An arginine on a target helix met three binder side chains in the starting model: two glutamines lay against it, and a glutamate paired with its charge. That helix and a nearby loop of glycines and prolines formed the site on the target, UPF0102 protein FB468_0981 from Leucobacter.

Target sequence: MNDALHTPNTAAPAAPAVPAVPAAPAAPAAPSGGSHNQRLGSLGERIAERQLVATGLSTLERNWRCRYGELDLIMKDGDTFVAVEVKTRSGTGYGSPLEAITPRKAARLRRLLLEWSTVTGNRARPLRVDAVGVTFGSPGGAPQVTHLRAVA

Starting minibinder, 68 residues: EEEEEELDPDSPEGKARKEAMIERLMELRKRAGMSSEPAAVREFYQFLQKLTYSDLRQAYQIFMEMLQ

Structure prediction before any mutation:
Amino acid sequence: MNDALHTPNTAAPAAPAVPAVPAAPAAPAAPSGGSHNQRLGSLGERIAERQLVATGLSTLERNWRCRYGELDLIMKDGDTFVAVEVKTRSGTGYGSPLEAITPRKAARLRRLLLEWSTVTGNRARPLRVDAVGVTFGSPGGAPQVTHLRAVA
Amino acid sequence: EEEEEELDPDSPEGKARKEAMIERLMELRKRAGMSSEPAAVREFYQFLQKLTYSDLRQAYQIFMEMLQ
């Protein structure tokens, strides 16, 4: 049971919706401001996972953590273990969400994947880092999904 | 909310529940003013069809929050 936990966000007493309420009936952006982004990210990860499974990868881990960091997805593509970084955005203003994945970030993700392979006994296999961008806000409502293979 | 019972997604009850949630999302799409072009409507529907019921519930909540 790996669902987003309860909505245990302690931010129930979030800042009141200020008069600059963006929508007339808008409930306060309240504690759910953070919960909304968490929900969006979580859904983006599932969309990315399903897209990659449809192309032949299989899921090994979701949200794997160690003391050095976290990997969104670990998947297998043939003999290769793949860490998949998922970036989700809502809105149409900026370019690809994948622009935030720098070479330094990609190298860090690869190192985390190496750690996973070591602690799980999956050594001596090729490692790869992929990125998937999921963007909501198209006029049609369907998200745009972009997959960059081997960013590290 | 009480109860999203665990259902076999392939059962008639599971399929009906999923389709009902898709219909709610299609209505929400109209309320949000998203494109009414037939191709865009079809593309959104096809996207929803690929989601599990659990994912559809998350999508619904996200779109509701964006409207409010």

Every structure and effect on binding here was a computed estimate, plausible but never measured. Each step altered the template, the best design up to that point. Edited residues belong to the binder, and the partners they touch belong to the target.

The first step changed phenylalanine 44 to proline, aspartate 55 to glutamate and glutamine 68 to glutamate. Phe44 had rested on Gly141, Asp55 had touched Leu43 and formed a salt bridge with Arg46, and Gln68 had no lasting partner. The result was a large loss of predicted affinity. Glu55 added a salt bridge to Arg50, but Pro44 only grazed the target loop, and the shifted binder lost hydrogen bonds to Pro139 and Gly140. Proline may have both removed packing surface and strained the binder's second helix.

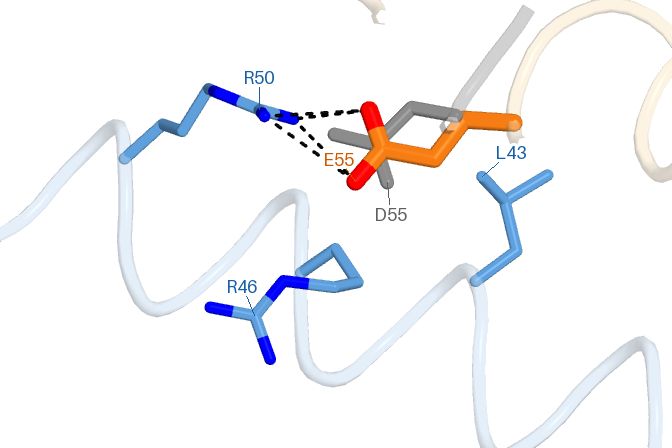
Aspartate 55 (gray) to glutamate (orange), with target Leu43, Arg46 and Arg50 in blue. Each close-up shows one of several predicted models, with close polar atoms joined by dashes; a bond that most other predictions lack is treated as absent in the text.

The next step changed arginine 29 to asparagine, phenylalanine 47 to isoleucine and aspartate 55 to glycine. Arg29 had hydrogen-bonded to the Gly140 backbone, Phe47 had covered Ile47, Ala142 and Pro143, and Asp55 had paired with Arg46. Relative to the template, this made a far poorer predicted binder. It could not be placed reliably, perhaps because contacts with both the target's helix and its loop were disturbed at once.

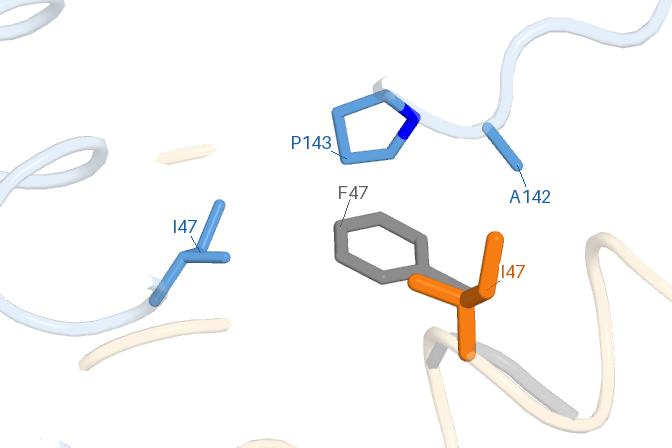
Phenylalanine 47 to isoleucine, overlaid on the template's pose beside target Ile47, Ala142 and Pro143.

Step three changed glutamine 58 to leucine, glutamine 61 to arginine and phenylalanine 63 to tyrosine. Both glutamines had leaned on Arg39, while Phe63 had brushed Phe136 and Gly141. In the model, these edits rendered the binder stickier, and the variant became the template. In an adjusted pose, Leu58 lay across Arg39, Ser42 and Leu43, while Tyr63 packed against Phe136 and hydrogen-bonded to the Gly141 backbone. Arg61 stayed against Arg39 despite their like charges. Better packing and the new hydroxyl probably outweighed any repulsion, though no single edit could be credited.

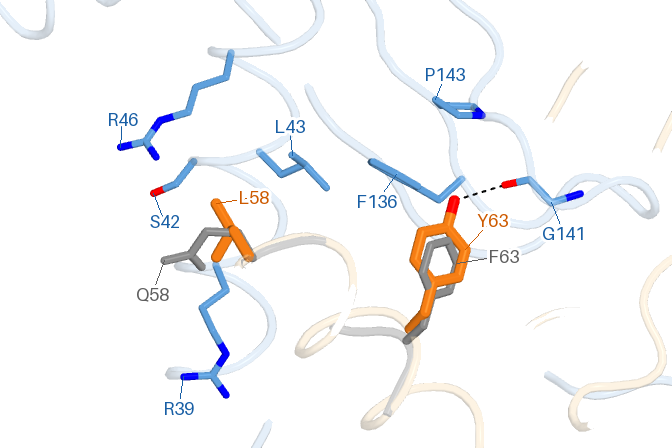
Glutamine 58 to leucine and phenylalanine 63 to tyrosine in the new pose, with target Arg39, Ser42, Leu43, Phe136 and Gly141.

Step four changed methionine 34 to valine, alanine 40 to arginine and glutamate 43 to glutamine. Met34 had covered Gly140 and Gly141, Ala40 had skimmed Gly140, and Glu43 had rested on Ala142. Modelled binding moved sharply downward. Val34 and Gln43 made only glancing contacts, Arg40 found no steady partner, and binder Ser35 lost its backbone hydrogen bond with Pro139. Short, branched valine may have followed the target loop less well than flexible methionine.

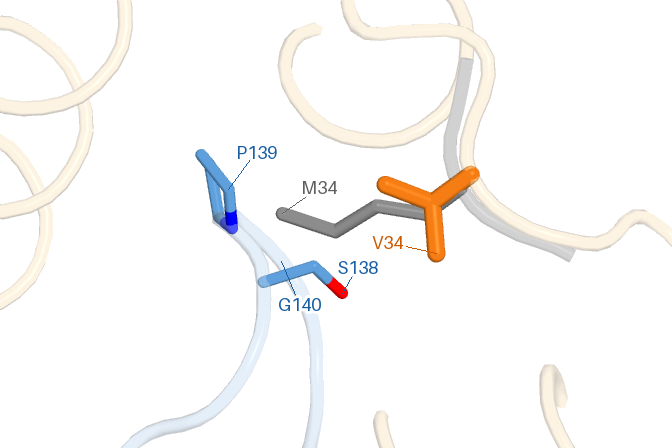
Methionine 34 to valine in the new pose, with target Ser138, Pro139 and Gly140.

Then came lysine 50 to leucine, leucine 58 to threonine and arginine 61 to tyrosine. Lys50 had made a backbone hydrogen bond to Arg50, Leu58 had spanned Arg39, Ser42 and Leu43, and Arg61 had adjoined Arg39. This form was predicted to grip less tightly. The backbone bond survived, but Thr58 lost Ser42, Tyr61 lay on Pro31, and binder Glu65 lost its salt bridge to Arg39. A looser fit around that arginine was a plausible cause.

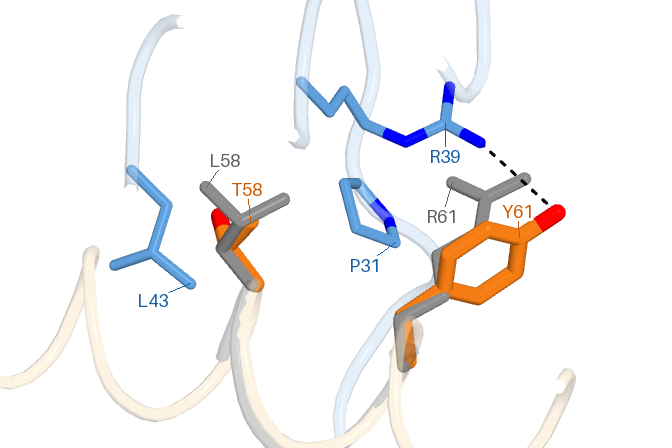
Leucine 58 to threonine and arginine 61 to tyrosine in the new pose, with target Pro31, Arg39 and Leu43.

Step six changed alanine 20 to tryptophan, glycine 33 to phenylalanine and alanine 59 to valine. Only Ala59 had reached the target, lightly, at Leu43. Predicted affinity suffered a large loss. Trp20 found Ala23, but the other new side chains made faint contacts, and binder Met34 slipped off Gly140. The added bulk may have displaced the binder from its better seat.

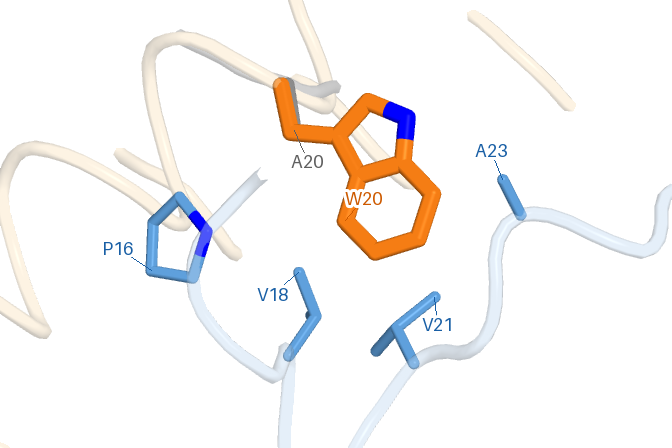
Alanine 20 to tryptophan in the new pose, with target Pro16, Val18, Val21 and Ala23.

Step seven changed glutamate 37 to alanine, at a loop position with no regular partner. This made an essentially equivalent predicted binder, and the template was retained. The pose shifted, but Ala37 also stayed clear of the target, suggesting that the charge there mattered little.

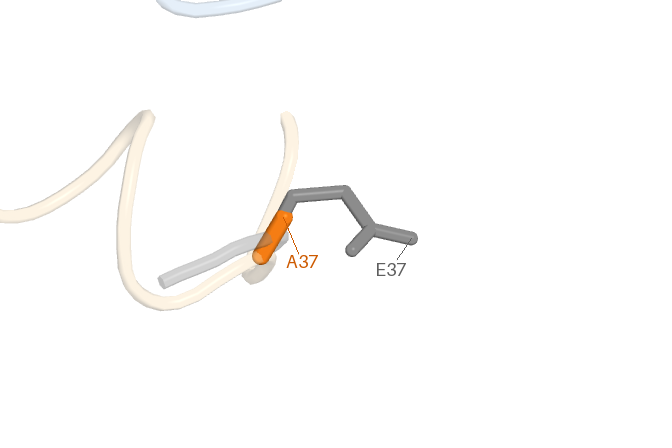
Glutamate 37 to alanine, with no target residue near enough to draw.

Step eight changed phenylalanine 44 to valine, lysine 50 to tryptophan and aspartate 55 to valine. Phe44 had covered Gly141 and Ala142, while Lys50 and Asp55 had engaged Arg50 and Arg46, respectively. The edits rendered the modelled binder far less sticky. No dependable pose emerged, so blaming the missing ring or salt bridge remained conjecture.

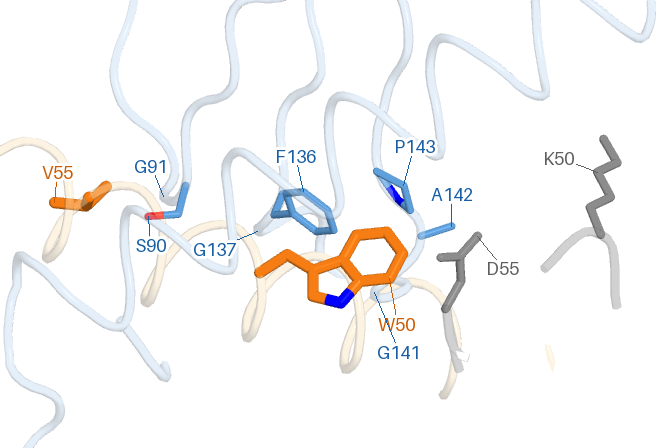
Lysine 50 to tryptophan and aspartate 55 to valine, overlaid on the template's pose, with target residues including Ser90, Phe136 and Pro143.

Step nine changed isoleucine 62 to valine, where the isoleucine had sat against Arg39, Leu40 and Leu43. Computed binding moved upward, and the edit entered the template. Val62 kept the same partners, and binder Ala59 now settled onto Leu43. Removing one carbon probably let the two helices fit more closely.

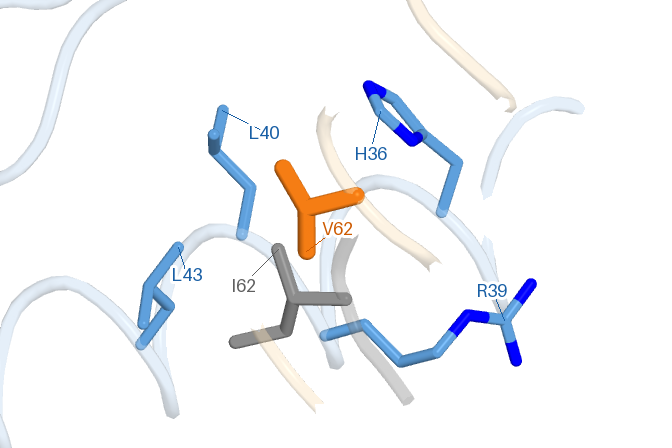
Isoleucine 62 to valine, with target His36, Arg39, Leu40 and Leu43.

Step ten changed phenylalanine 44 to valine alone, at the contact with Gly141 and Ala142. The valine form was predicted to grip far less tightly. Val44 scarcely reached the target loop, binder Arg29 lost its hydrogen bond there, and binder Met34 left Gly140 and Gly141. Glycine leaves the backbone exposed, and a broad ring apparently suited that surface while steadying neighboring contacts.

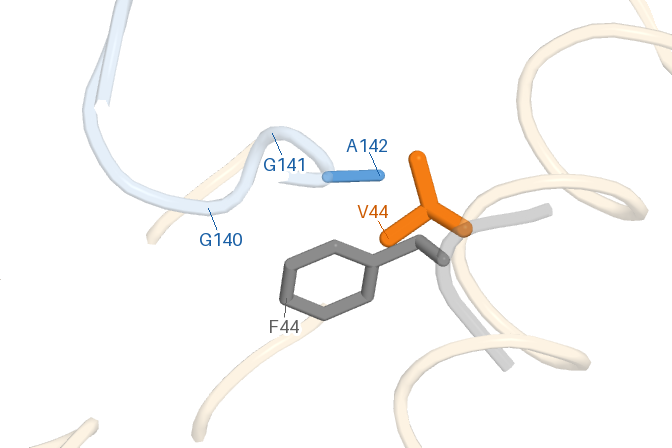
Phenylalanine 44 to valine, with target Gly140, Gly141 and Ala142.

Next came glutamate 4 to alanine, glutamate 43 to aspartate and phenylalanine 47 to tyrosine. Glu4 had been free of the target, Glu43 had touched Ala142, and Phe47 had covered Ile47, Ala142 and Pro143. A large loss of predicted affinity followed. Tyr47 kept those partners, whereas the shorter Asp43 lost contact. That gap, or a hydroxyl in nonpolar surroundings, could have been responsible.

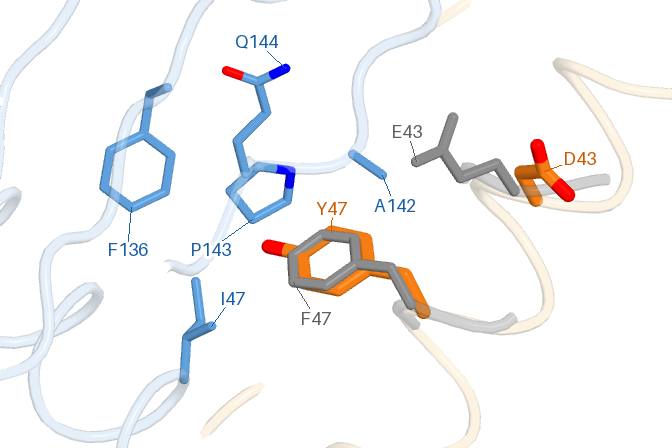
Phenylalanine 47 to tyrosine and glutamate 43 to aspartate, with target Ile47, Ala142 and Pro143.

Step twelve changed alanine 40 to threonine, threonine 52 to tryptophan and alanine 59 to tyrosine. Ala40 had grazed Gly140, Thr52 had lacked a stable partner, and Ala59 had rested on Leu43. Relative to the template, this made a much poorer predicted binder. Its placement was uncertain, but tyrosine may have been too large for the space against Leu43.

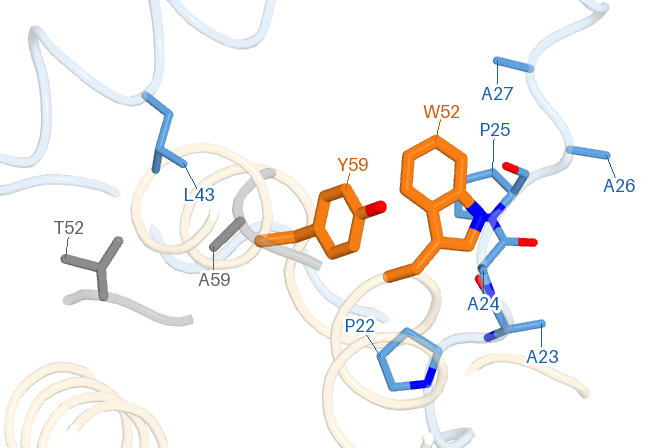
Threonine 52 to tryptophan and alanine 59 to tyrosine, overlaid on the template's pose, with target Pro22 through Ala27 and Leu43.

Step thirteen changed tyrosine 63 to glutamine, where the tyrosine had linked Phe136 and the Gly141 backbone. The edit left the binder less sticky in the prediction. Gln63 instead touched Pro139 and hydrogen-bonded to Gly140, while binder Ser35 lost its backbone bond to Pro139. A polar group alone seemed unable to replace the ring and its hydroxyl.

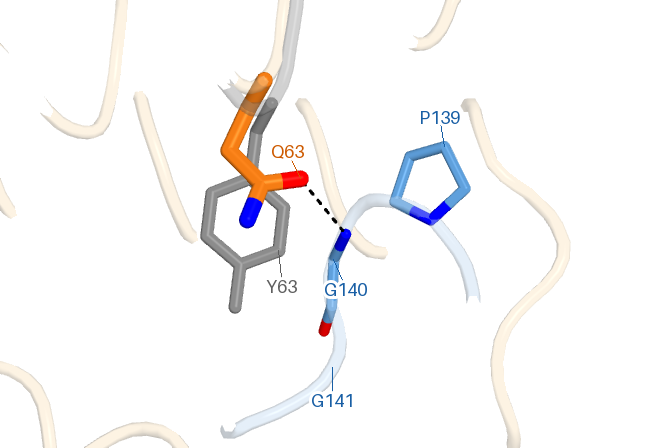
Tyrosine 63 to glutamine in the new pose, with target Pro139, Gly140 and Gly141.

Step fourteen changed arginine 24 to valine, tyrosine 53 to tryptophan and tyrosine 63 to methionine. Only Tyr63 had held the target, at Phe136 and Gly141. Modelled binding moved steeply downward. Met63 retained Phe136 but lacked the hydrogen bond. Packing alone was perhaps insufficient, although the other edits could have disturbed the binder's fold.

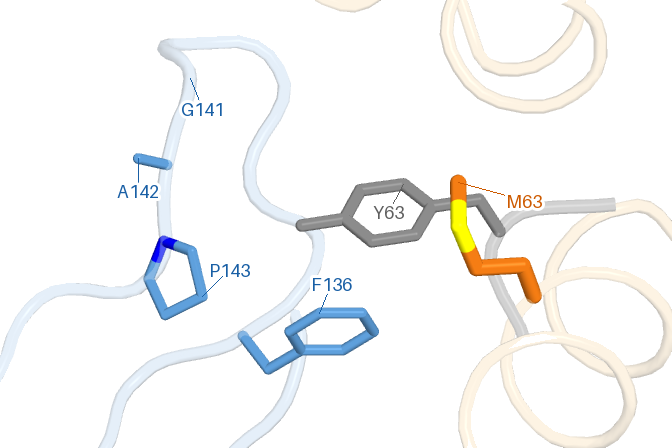
Tyrosine 63 to methionine, with target Phe136, Gly141, Ala142 and Pro143.

Step fifteen changed arginine 61 to leucine, where the arginine had lain beside the similarly charged Arg39. The leucine form was expected to grip about as tightly, and the template stood. Leu61 kept Arg39 and added Pro28, Ala29 and Ala30. The contacts did not explain the tie, though this stretch, rich in proline and alanine, may be too mobile to reward packing.

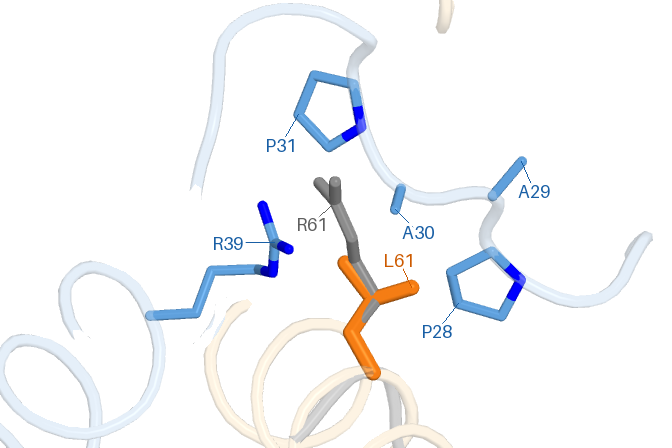
Arginine 61 to leucine in the new pose, with target Pro28 through Pro31 and Arg39.

Step sixteen changed glutamate 43 to lysine, arginine 61 to histidine and tyrosine 63 to proline. Glu43 had touched Ala142, Arg61 had met Arg39, and Tyr63 had held Phe136 and Gly141. The loss of predicted affinity was large. The binder took a different pose, with Lys43 hydrogen-bonded to Ser138, His61 along Pro28 through Pro31, and Pro63 against His36. Besides removing the ring, proline probably distorted the binder's third helix.

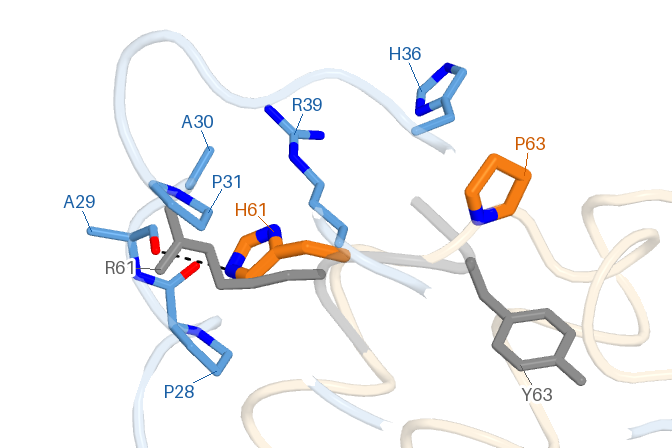
Arginine 61 to histidine and tyrosine 63 to proline in the new pose, with target Pro28 through Pro31, His36 and Arg39.

The best design, predicted to bind far better than the start, came from step nine. It carried glutamine 58 to leucine, glutamine 61 to arginine, isoleucine 62 to valine and phenylalanine 63 to tyrosine.

Its sequence: EEEEEELDPDSPEGKARKEAMIERLMELRKRAGMSSEPAAVREFYQFLQKLTYSDLRLAYRVYMEMLQ

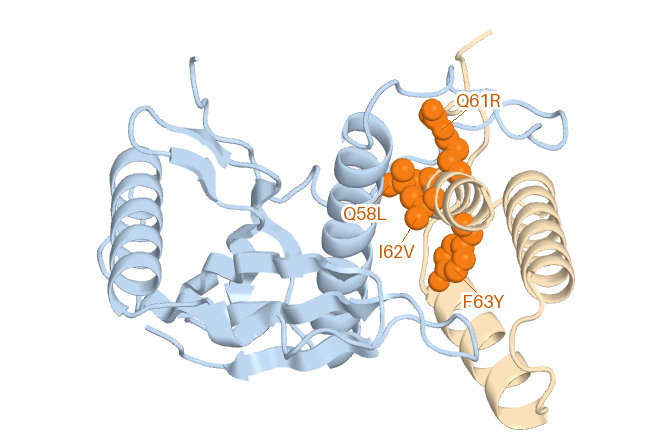
The final complex, with the target pale blue, the binder pale orange and the side chains changed from the start as orange spheres.

Along the target helix, the predictions favored compact nonpolar binder residues around Leu43: Leu58, Ala59 and Val62. Binder acids flanked them, Asp55 pairing with Arg46 and Glu65 with Arg39, although neither was tested alone. Binder position 61 accepted arginine or leucine.

At the target loop, the predictions favored a broad ring at binder position 44 and a tyrosine at 63, able both to pack against Phe136 and to hydrogen-bond to the backbone. The best design also kept the packing of its Met34, Glu43 and Phe47, and the hydrogen bonds from its Arg29 and Ser35 to the target backbone. The predictions disfavored variants that shortened the side chains facing this loop, added bulk at binder position 59, or put proline into the contacting helices.